# An antibody Fv against a Nif11 domain-containing protein

The surface we are looking at belongs to a Nif11 domain-containing protein. It is mostly helical, with a hydrophobic patch of methionine, valine, leucine and alanine, several glutamates, and a short loop. An antibody Fv covers it, initially using mainly CDR-H3 and CDR-L2.

Here is the target: MSMINQLKDVKTKDFAKHCYESSSVDKLREASEGSADQSEMEHWGLTEGQWEEAIVAALADHEAKE

And here is the starting Fv: VH: EVQLQQSGAELVRAGSSVKMSCKASGYTFTDFYMNWVKQRPGQGLEWIGYIDPEDGDTKYNEKFKGKTTLTVDKSSSTAYMQLRSLTSEDSAVYFCARQIKREVVRALDYWGQGTTLTVSS VL: DIQMTQTTSSLSASLGDRVTISCRASQDIDGRLNWYQQKPDGTVSLLIYYFVIRKSGVPSRFSGSGSGTDYSLTISNLEQEDIATYFCQQGYSLPFTFGGGTKLEIK

Computed backbone of the complex, before any changes:
Amino acid sequence: MSMINQLKDVKTKDFAKHCYESSSVDKLREASEGSADQSEMEHWGLTEGQWEEAIVAALADHEAKE
Amino acid sequence: EVQLQQSGAELVRAGSSVKMSCKASGYTFTDFYMNWVKQRPGQGLEWIGYIDPEDGDTKYNEKFKGKTTLTVDKSSSTAYMQLRSLTSEDSAVYFCARQIKREVVRALDYWGQGTTLTVSS
Amino acid sequence: DIQMTQTTSSLSASLGDRVTISCRASQDIDGRLNWYQQKPDGTVSLLIYYFVIRKSGVPSRFSGSGSGTDYSLTISNLEQEDIATYFCQQGYSLPFTFGGGTKLEIK
């Protein structure tokens, strides 16, 4: 059902769950519309594409819930 | 504030060429693709192509290959579109529009005001 | 090329109404669907990206939904400024393609 649950990569899904639970919708929107966060990518072991997938999935789940 | 300022309306003869411009401000020009979109009166929108201002790499809608050339001038943060061998079918409003360099979000997030092209016989 | 279809070309509603604009893709586009607003003066703005995400600054009365091939834009509590033509666009594959547009009028 959720966009996060559709993610296949375990690290990407774990990061998306973290973002969904720990970041505000406004912060996620800024992230999805701005530059990739290199520190988050390094900490979570993600490619830029995986980072984007996670941010967008978390944000989409918040938007759909409203 | 992100702005895309397009050049003024053009009235040109069939068979000639035209080159219109899109000047970007308020962001790092080379961080985003620049797209071009055509809108004929009373009709929908057609994607022409985009250019990567960093290295000049282009992607064209096959329909517009041979008709169009996209270029940039990094020093002036300006994108250009040249249309050649103009016919009445080329009469339209042309937009430039910015796209973040991403794979999931492939949206045109800021648009210029449009340039009206009228081709006379 | 992926064809995008908006079967309703124009739509008339009253201030305060809730309207829904539909968009269908000729194949599954996995949520890579964007919505644009074109005001009567010709200006174009991004409203919704990734079928459901409001661009920053877009009022909450705008919402998107859908999946696969079928997508919708809903506008609640219509305001005078919502007079515009609304276009969907798929970002799934090149060439990007747009729906034919739905013109919204306030009666």
């Amino acid at each position: 059902m959720s966009m996060i649950n559709q993610l296949k990569d375990v690290k990407t899904k774990d990061f998306a769950k973290h973002c969904y639970e720990s970041s505000s919708v406004d912060k996620l929107r800024e992230a999805s519309e701005g530059s990739a966060d290199q520190s988050e990518m390094e900490h979570w072991g993600l490619t830029e594409g995986q980072w984007e997938e996670a941010i967008v999935a978390a944000l989409a789940d918040h938007e759909a819930k409203e | 504030e992100v702005q895309l300022q397009q050049s003024g309306a053009e009235l040109v003869r069939a068979g000639s060429s035209v080159k219109m411009s899109c000047k970007a401000s308020g962001y790092t020009f080379t961080d985003f693709y620049m797209n071009w979109v055509k809108q004929r009166p009373g009709q929908g929108l057609e994607w022409i192509g985009y250019i990567d201002p960093e290295d000049g790499d282009t992607k064209y809608n096959e329909k517009f290959k041979g008709k169009t050339t996209l270029t940039v001038d990094k020093s002036s943060s300006t994108a250009y579109m040249q249309l050649r061998s103009l016919t009445s079918e080329d009469s339209a409003v042309y937009f430039c529009a910015r796209q973040i360099k991403r794979e999931v979000v492939r949206a045109l997030d800021y648009w210029g005001q449009g340039t009206t092209l009228t081709v006379s016989s | 090329d992926i064809q995008m279809t908006q079967t309703t070309s124009s739509l008339s509603a009253s201030l305060g109404d809730r309207v829904t604009i539909s968009c269908r893709a000729s194949q599954d586009i996995d949520g890579r669907l964007n919505w644009y607003q074109q005001k009567p003066d010709g200006t174009v703005s991004l409203l919704i990206y990734y079928f459901v995400i409001r661009k920053s600054g877009v009022p909450s009365r705008f919402s998107g939904s859908g999946s696969g091939t079928d997508y919708s834009l809903t506008i609640s509590n219509l305001e005078q400024e919502d007079i515009a033509t609304y276009f969907c666009q798929q970002g799934y594959s090149l060439p990007f393609t747009f729906g034919g547009g739905t013109k919204l009028e306030i009666k």

All structures and outcomes are computed rather than measured, with each swap's effect inferred from how a model rates the predicted interface. We compare each variant with the template, the best design so far. Numbering is sequential along each chain, and residues without a heavy-chain or light-chain label belong to the target.

## The hydrophobic patch and the acidic site

We begin in CDR-L2 with light-chain Y50D, and computed binding goes down sharply. The tyrosine rests against M3, V56 and A60, whereas the aspartate variant cannot be placed reliably on the target. A short, charged side chain is probably a poor cover for this nonpolar patch, and the template stays as it is.

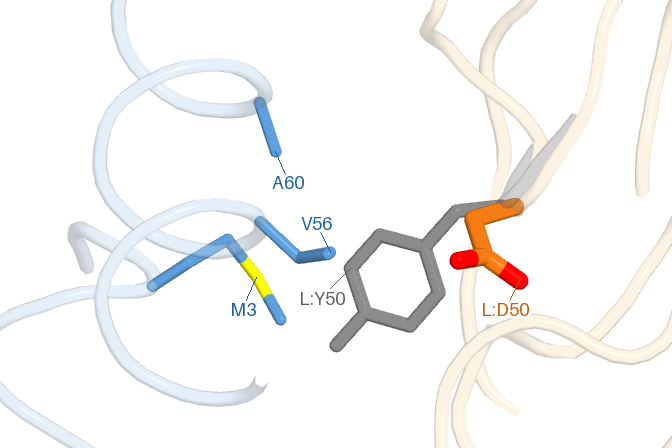
Light-chain Y50D is laid onto the template's pose, with the old side chain in gray, the new one in orange, and target M3, V56 and A60 in blue. Only one of the repeated predictions is pictured each time, with dashes for its possible hydrogen bonds; the discussion ignores those that don't recur across predictions.

Heavy-chain R102K, in CDR-H3, is computed to be unfavorable. Arginine forms a salt bridge with E48, hydrogen-bonds to the G34 backbone and lies against E52. Lysine still touches E52 and bonds to the backbone of A31, S32 and G34, but the salt bridge goes, as do some contacts elsewhere. Positive charge alone apparently cannot replace arginine's reach and broad guanidinium group.

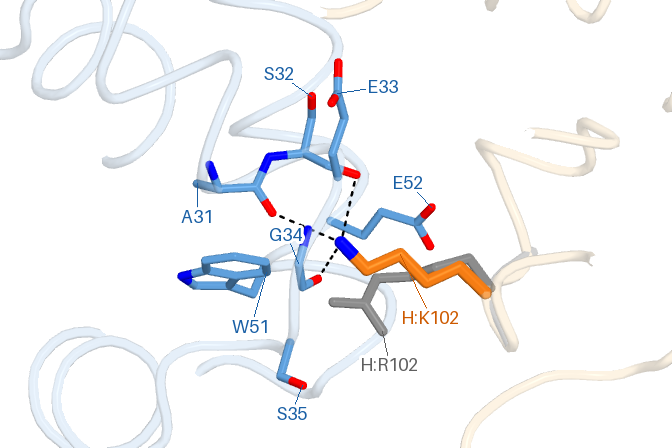
Heavy-chain R102K is shown with target A31 through S35, W51 and E52.

With light-chain Y50G + I53R, computed binding falls steeply, and no dependable pose emerges. Glycine removes the ring that covers M3, V56 and A60, while arginine brings a charge where isoleucine meets L59, A60 and E63. Either could spoil the hydrophobic packing, and we cannot separate them.

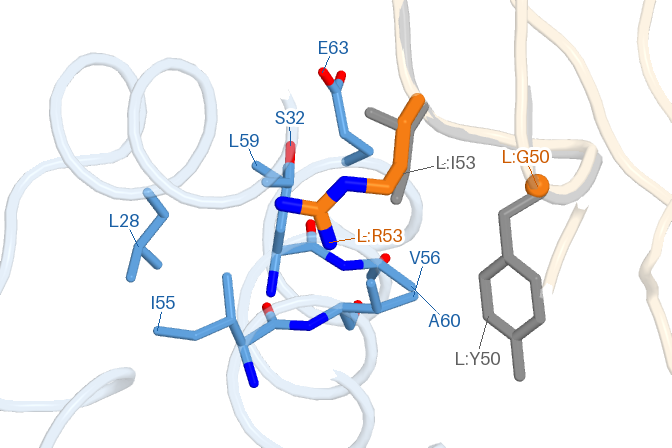
Light-chain Y50G + I53R is laid onto the template's pose near target V56, L59, A60 and E63.

Heavy-chain R102Y is computed to be strongly unfavorable. Tyrosine fits against S32, W51 and E52 and hydrogen-bonds to the backbone of A31 and G34, so it has plenty to touch. It cannot form the E48 salt bridge, however, and losing a positive charge among glutamates plausibly outweighs the added packing.

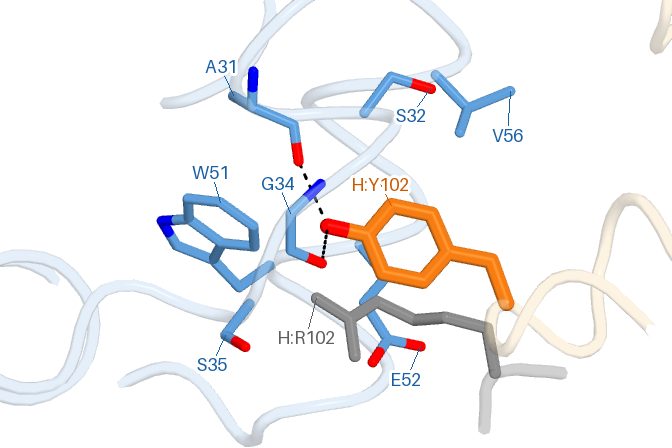
Heavy-chain R102Y appears among target A31, S32, G34, W51 and E52.

Next comes heavy-chain R102S + light-chain F51W, which sends computed binding far down. Serine lacks the charge and length that let arginine pair with E48, and tryptophan enlarges a ring that touches M3. The complex is too uncertain to show new contacts, and the tryptophan's own effect remains unknown.

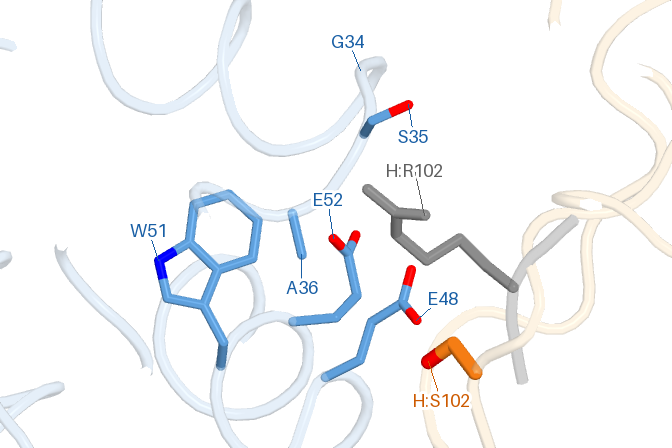
Heavy-chain R102S is drawn with target G34, E48, W51 and E52.

## Along the helix from E52 to A64

For heavy-chain V105L, computed binding drops a long way. Valine contributes a backbone hydrogen bond to E52, which leucine keeps while adding packing against S32, E52 and V56. Yet CDR-L2 loses contacts with E63 and A64. Perhaps the extra bulk shifts the Fv, so that a local gain costs contact farther along the helix.

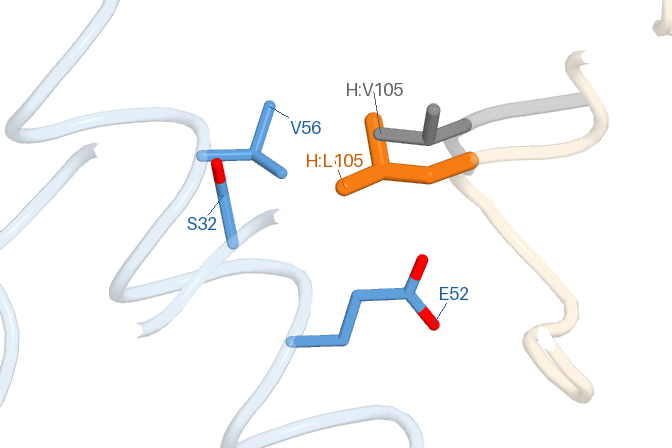
Heavy-chain V105L sits beside target S32, E52 and V56.

Heavy-chain V105I + light-chain R54L is computed to be unfavorable. Isoleucine keeps the backbone bond to E52 and reaches S32 and V56. Leucine retains arginine's backbone bond to R29 but gives up the one to E63, along with salt bridges to E63 and E66. Other packing on V56, E63 and A64 also disappears. Removing a positive charge near R29 seems insufficient compensation, though either swap could be responsible.

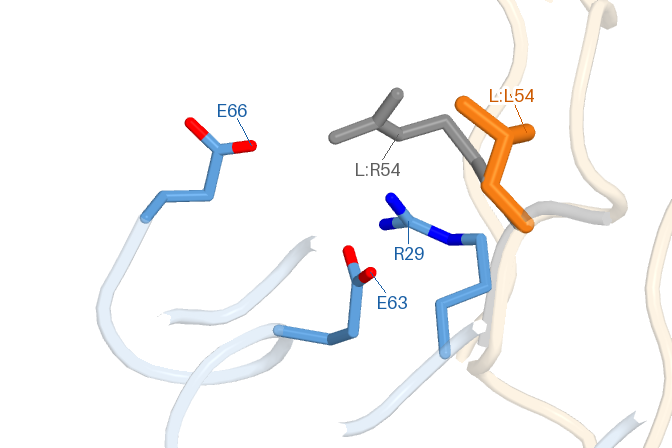
Light-chain R54L is shown with target R29, E63 and E66.

Now take heavy-chain V104G: computed binding goes down heavily. Valine lies across E52, E53 and V56 while its backbone bonds to E52. With glycine, the model finds no convincing arrangement, which suggests that this side chain supplies needed packing and may also steady the loop.

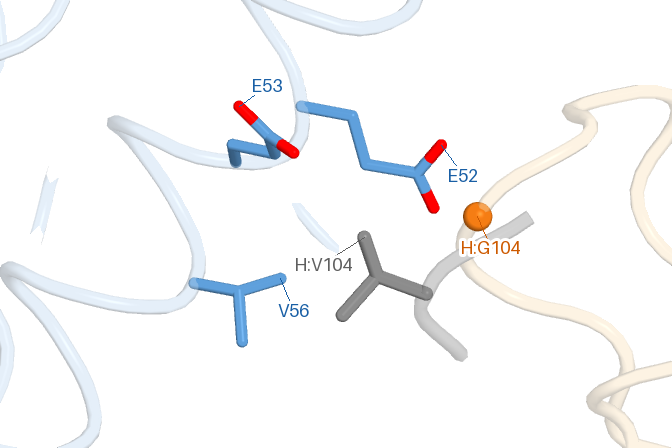
Heavy-chain V104G appears with target E52, E53 and V56.

The pair heavy-chain V105G + light-chain I53S is computed to be highly unfavorable, and its placement is unresolved. Glycine may loosen a backbone that bonds to E52, while the small, polar serine would cover less of L59, A60 and E63 than isoleucine does. Our template is still the starting Fv.

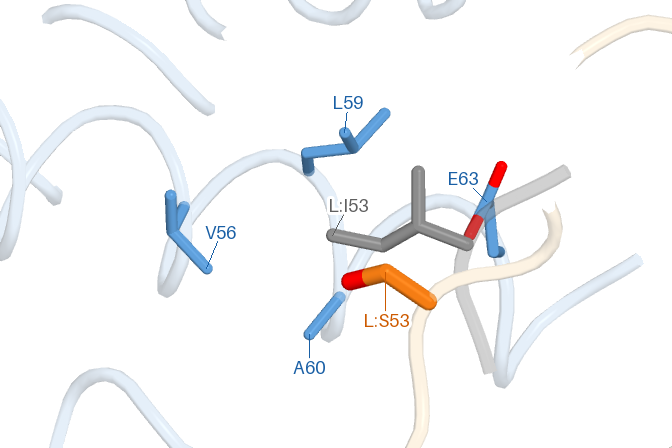
Light-chain I53S is drawn beside target V56, L59, A60 and E63.

With light-chain V52I, computed binding goes up. Both side chains touch A60, E63 and A64, but the neighboring light-chain I53 now also reaches V56. The extra carbon probably improves the fit over the small alanines while preserving valine's branching near the backbone. This variant becomes the template.

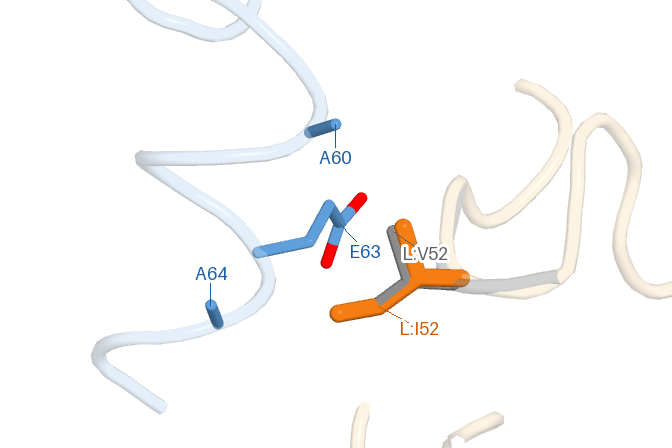
Light-chain V52I faces target A60, E63 and A64.

Light-chain Y50E + S56G lowers computed binding greatly. Glutamate touches V56 but loses tyrosine's contacts with M3 and A60. Glycine keeps a backbone bond to E33, without serine's side-chain bond there or its packing on R29. Meanwhile, heavy-chain R102 moves its salt bridge from E48 to E52. The result fits a need to cover the hydrophobic patch, although both swaps may contribute.

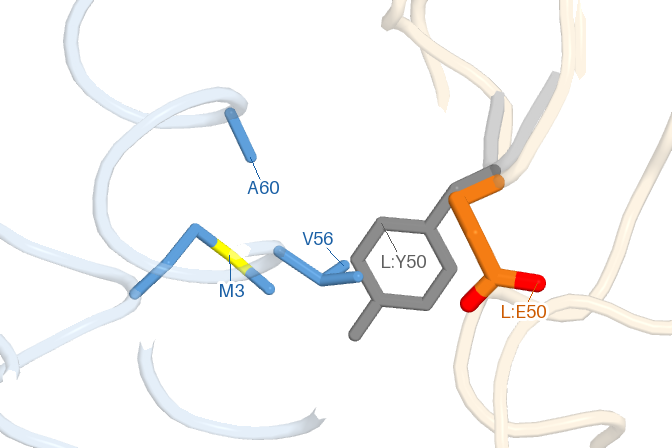
Light-chain Y50E is shown against target M3, V56 and A60.

Light-chain I52L is computed to be unfavorable, so isoleucine stays. Leucine meets the same A60, E63 and A64, but light-chain I53 loses its contact with V56. Since the two side chains are isomers, shape is the likely explanation: where the branch falls may affect how the neighbor sits.

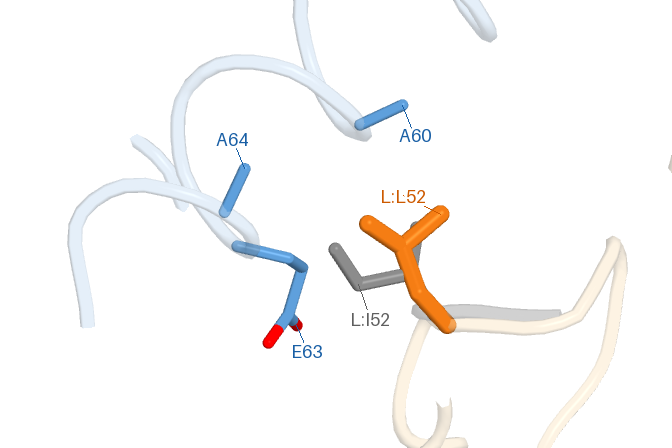
Light-chain I52L appears next to target A60, E63 and A64.

## Around M3, E48 and the target's loop

In CDR-L1, light-chain G31Y raises computed binding. Glycine has no persistent contact with the target, whereas tyrosine lies against M3 and Q6 and hydrogen-bonds to Q6. A large ring with a polar tip seems well suited to the edge of the hydrophobic patch. We carry it forward in the template.

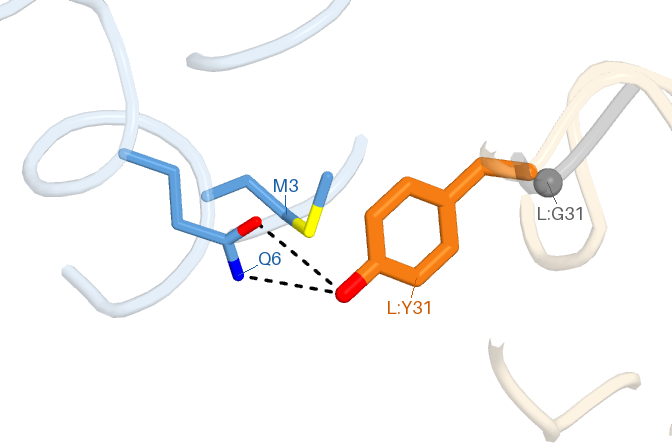
Light-chain G31Y is drawn with target M3 and Q6.

Computed binding goes far down with heavy-chain R102I + light-chain Y49V. In this template, arginine bonds to the G34 backbone and forms salt bridges with E48 and E52; isoleucine merely touches S32 and E52. The framework tyrosine packs against and hydrogen-bonds to S32 and E33, while valine makes no lasting contact. Heavy-chain V104 and V105 also lose their backbone bonds to E52, so the disruption extends beyond the swapped pair.

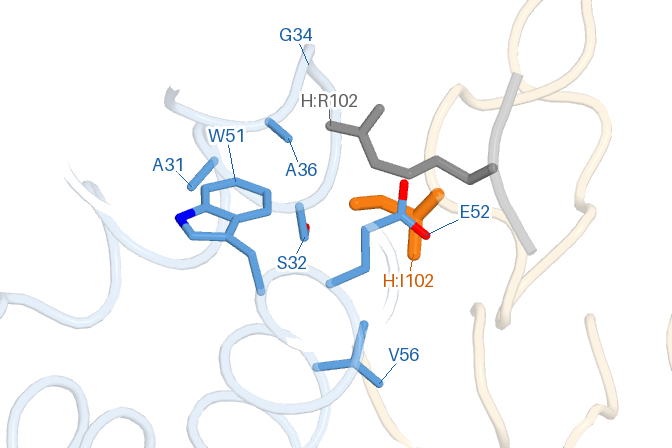
Heavy-chain R102I sits among target S32, G34, A36 and E52.

Light-chain I29V leaves computed binding essentially unchanged. Neither side chain at this CDR-L1 position steadily engages the target, which probably explains why trimming a carbon matters so little. The template keeps isoleucine.

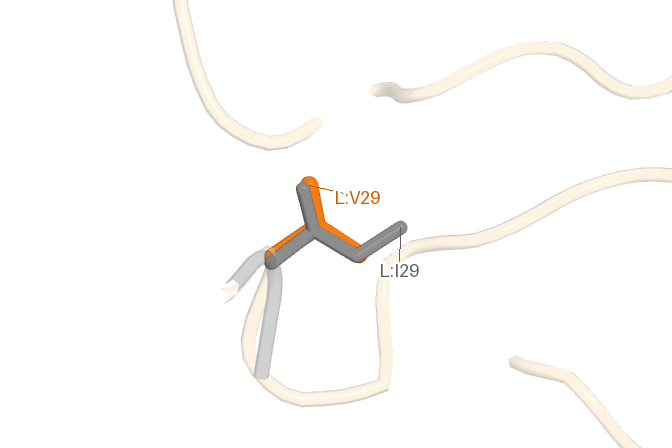
Light-chain I29V is shown with no target residue close enough to draw.

Back in CDR-H3, heavy-chain K101G + E103Y is computed to be favorable. Lysine only grazes E48, and glycine only grazes E52. Tyrosine preserves glutamate's backbone bond to E52 and adds packing on E48, G49 and E52. Nearby, heavy-chain F32 gains contact with G34, and heavy-chain R102 gains a backbone bond to E52 while losing its packing there, its G34 bond and its E48 salt bridge.

Replacing an acid with a ring beside target glutamates plausibly helps, and glycine may let the loop adjust, but we cannot credit either alone. Both swaps enter the template.

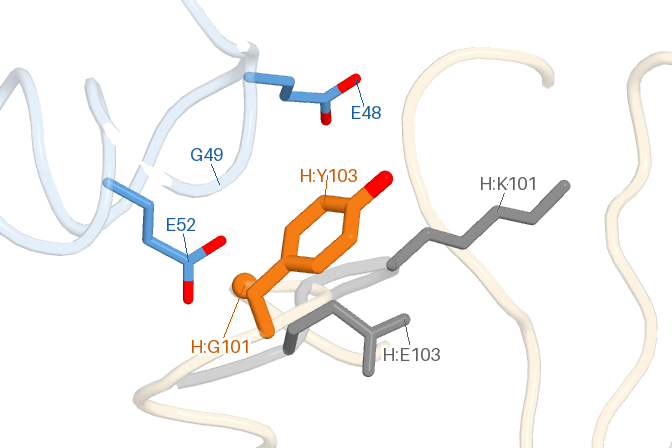
Heavy-chain K101G + E103Y appears with target E48, G49 and E52.

With heavy-chain D31L, in CDR-H1, computed binding stays about level. Aspartate just brushes S35, and leucine settles against it. Covering a small polar loop residue probably offers little hydrophobic benefit, and the swap is not kept.

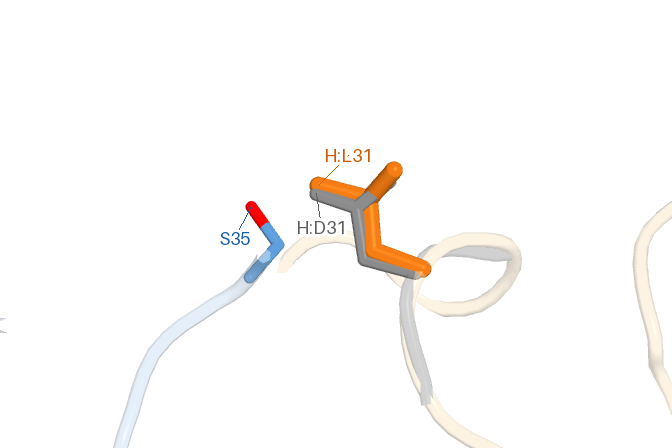
Heavy-chain D31L is drawn beside target S35.

Heavy-chain R102D is computed to be severely unfavorable, leaving the template unchanged. By now, arginine's only steady contact is a backbone bond to E52, so contacts alone do not explain why the aspartate variant has no reliable pose. Repulsion from E48 and E52 is a reasonable inference, since charge acts even without a salt bridge.

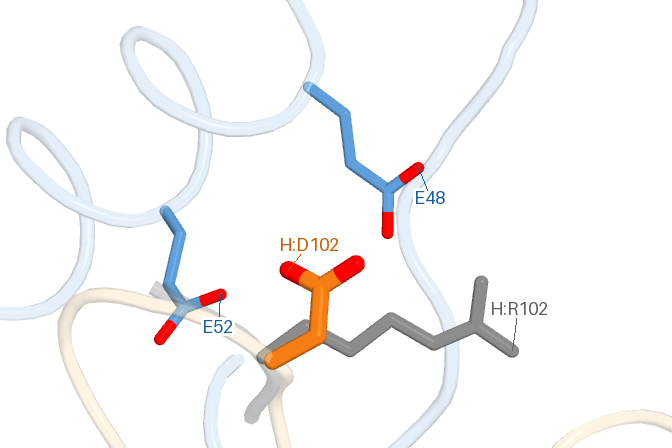
Heavy-chain R102D is laid onto the template's pose near target E48 and E52.

## The interface as a whole

The best design combines heavy-chain K101G + E103Y with light-chain G31Y + V52I. Its computed binding is far above that of the starting Fv, and its interface is predicted with confidence.

Here is its sequence: VH: EVQLQQSGAELVRAGSSVKMSCKASGYTFTDFYMNWVKQRPGQGLEWIGYIDPEDGDTKYNEKFKGKTTLTVDKSSSTAYMQLRSLTSEDSAVYFCARQIGRYVVRALDYWGQGTTLTVSS VL: DIQMTQTTSSLSASLGDRVTISCRASQDIDYRLNWYQQKPDGTVSLLIYYFIIRKSGVPSRFSGSGSGTDYSLTISNLEQEDIATYFCQQGYSLPFTFGGGTKLEIK

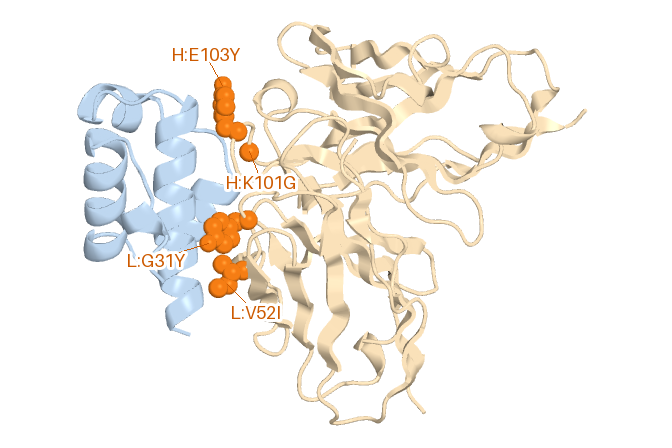
The whole final complex has the target in pale blue, the binder in pale orange, and the side chains that differ from the start as orange spheres.

So what does this target want? Over M3 and the stretch from V56 to A64, the predictions favor aromatic and branched hydrophobic side chains: light-chain Y31 and Y50 by M3, and light-chain I52 and I53 along the helix. Shape counts, with isoleucine preferred to both valine and leucine at light-chain position 52. Polar partners line the border, where light-chain Y49, K55 and S56 engage E33 and light-chain R54 pairs with E63, though none is tested alone.

Around E48 and E52, the predictions favor a CDR-H3 whose backbone bonds to E52 from heavy-chain positions 102 through 105. That run reads arginine, tyrosine, valine, valine, with the tyrosine supported only in combination with heavy-chain G101.

They argue against acids at light-chain position 50, any tested replacement of heavy-chain R102, glycine in place of heavy-chain V104, and added bulk at heavy-chain V105. A new contact, in these models, has to be weighed against what it costs across the rest of the interface.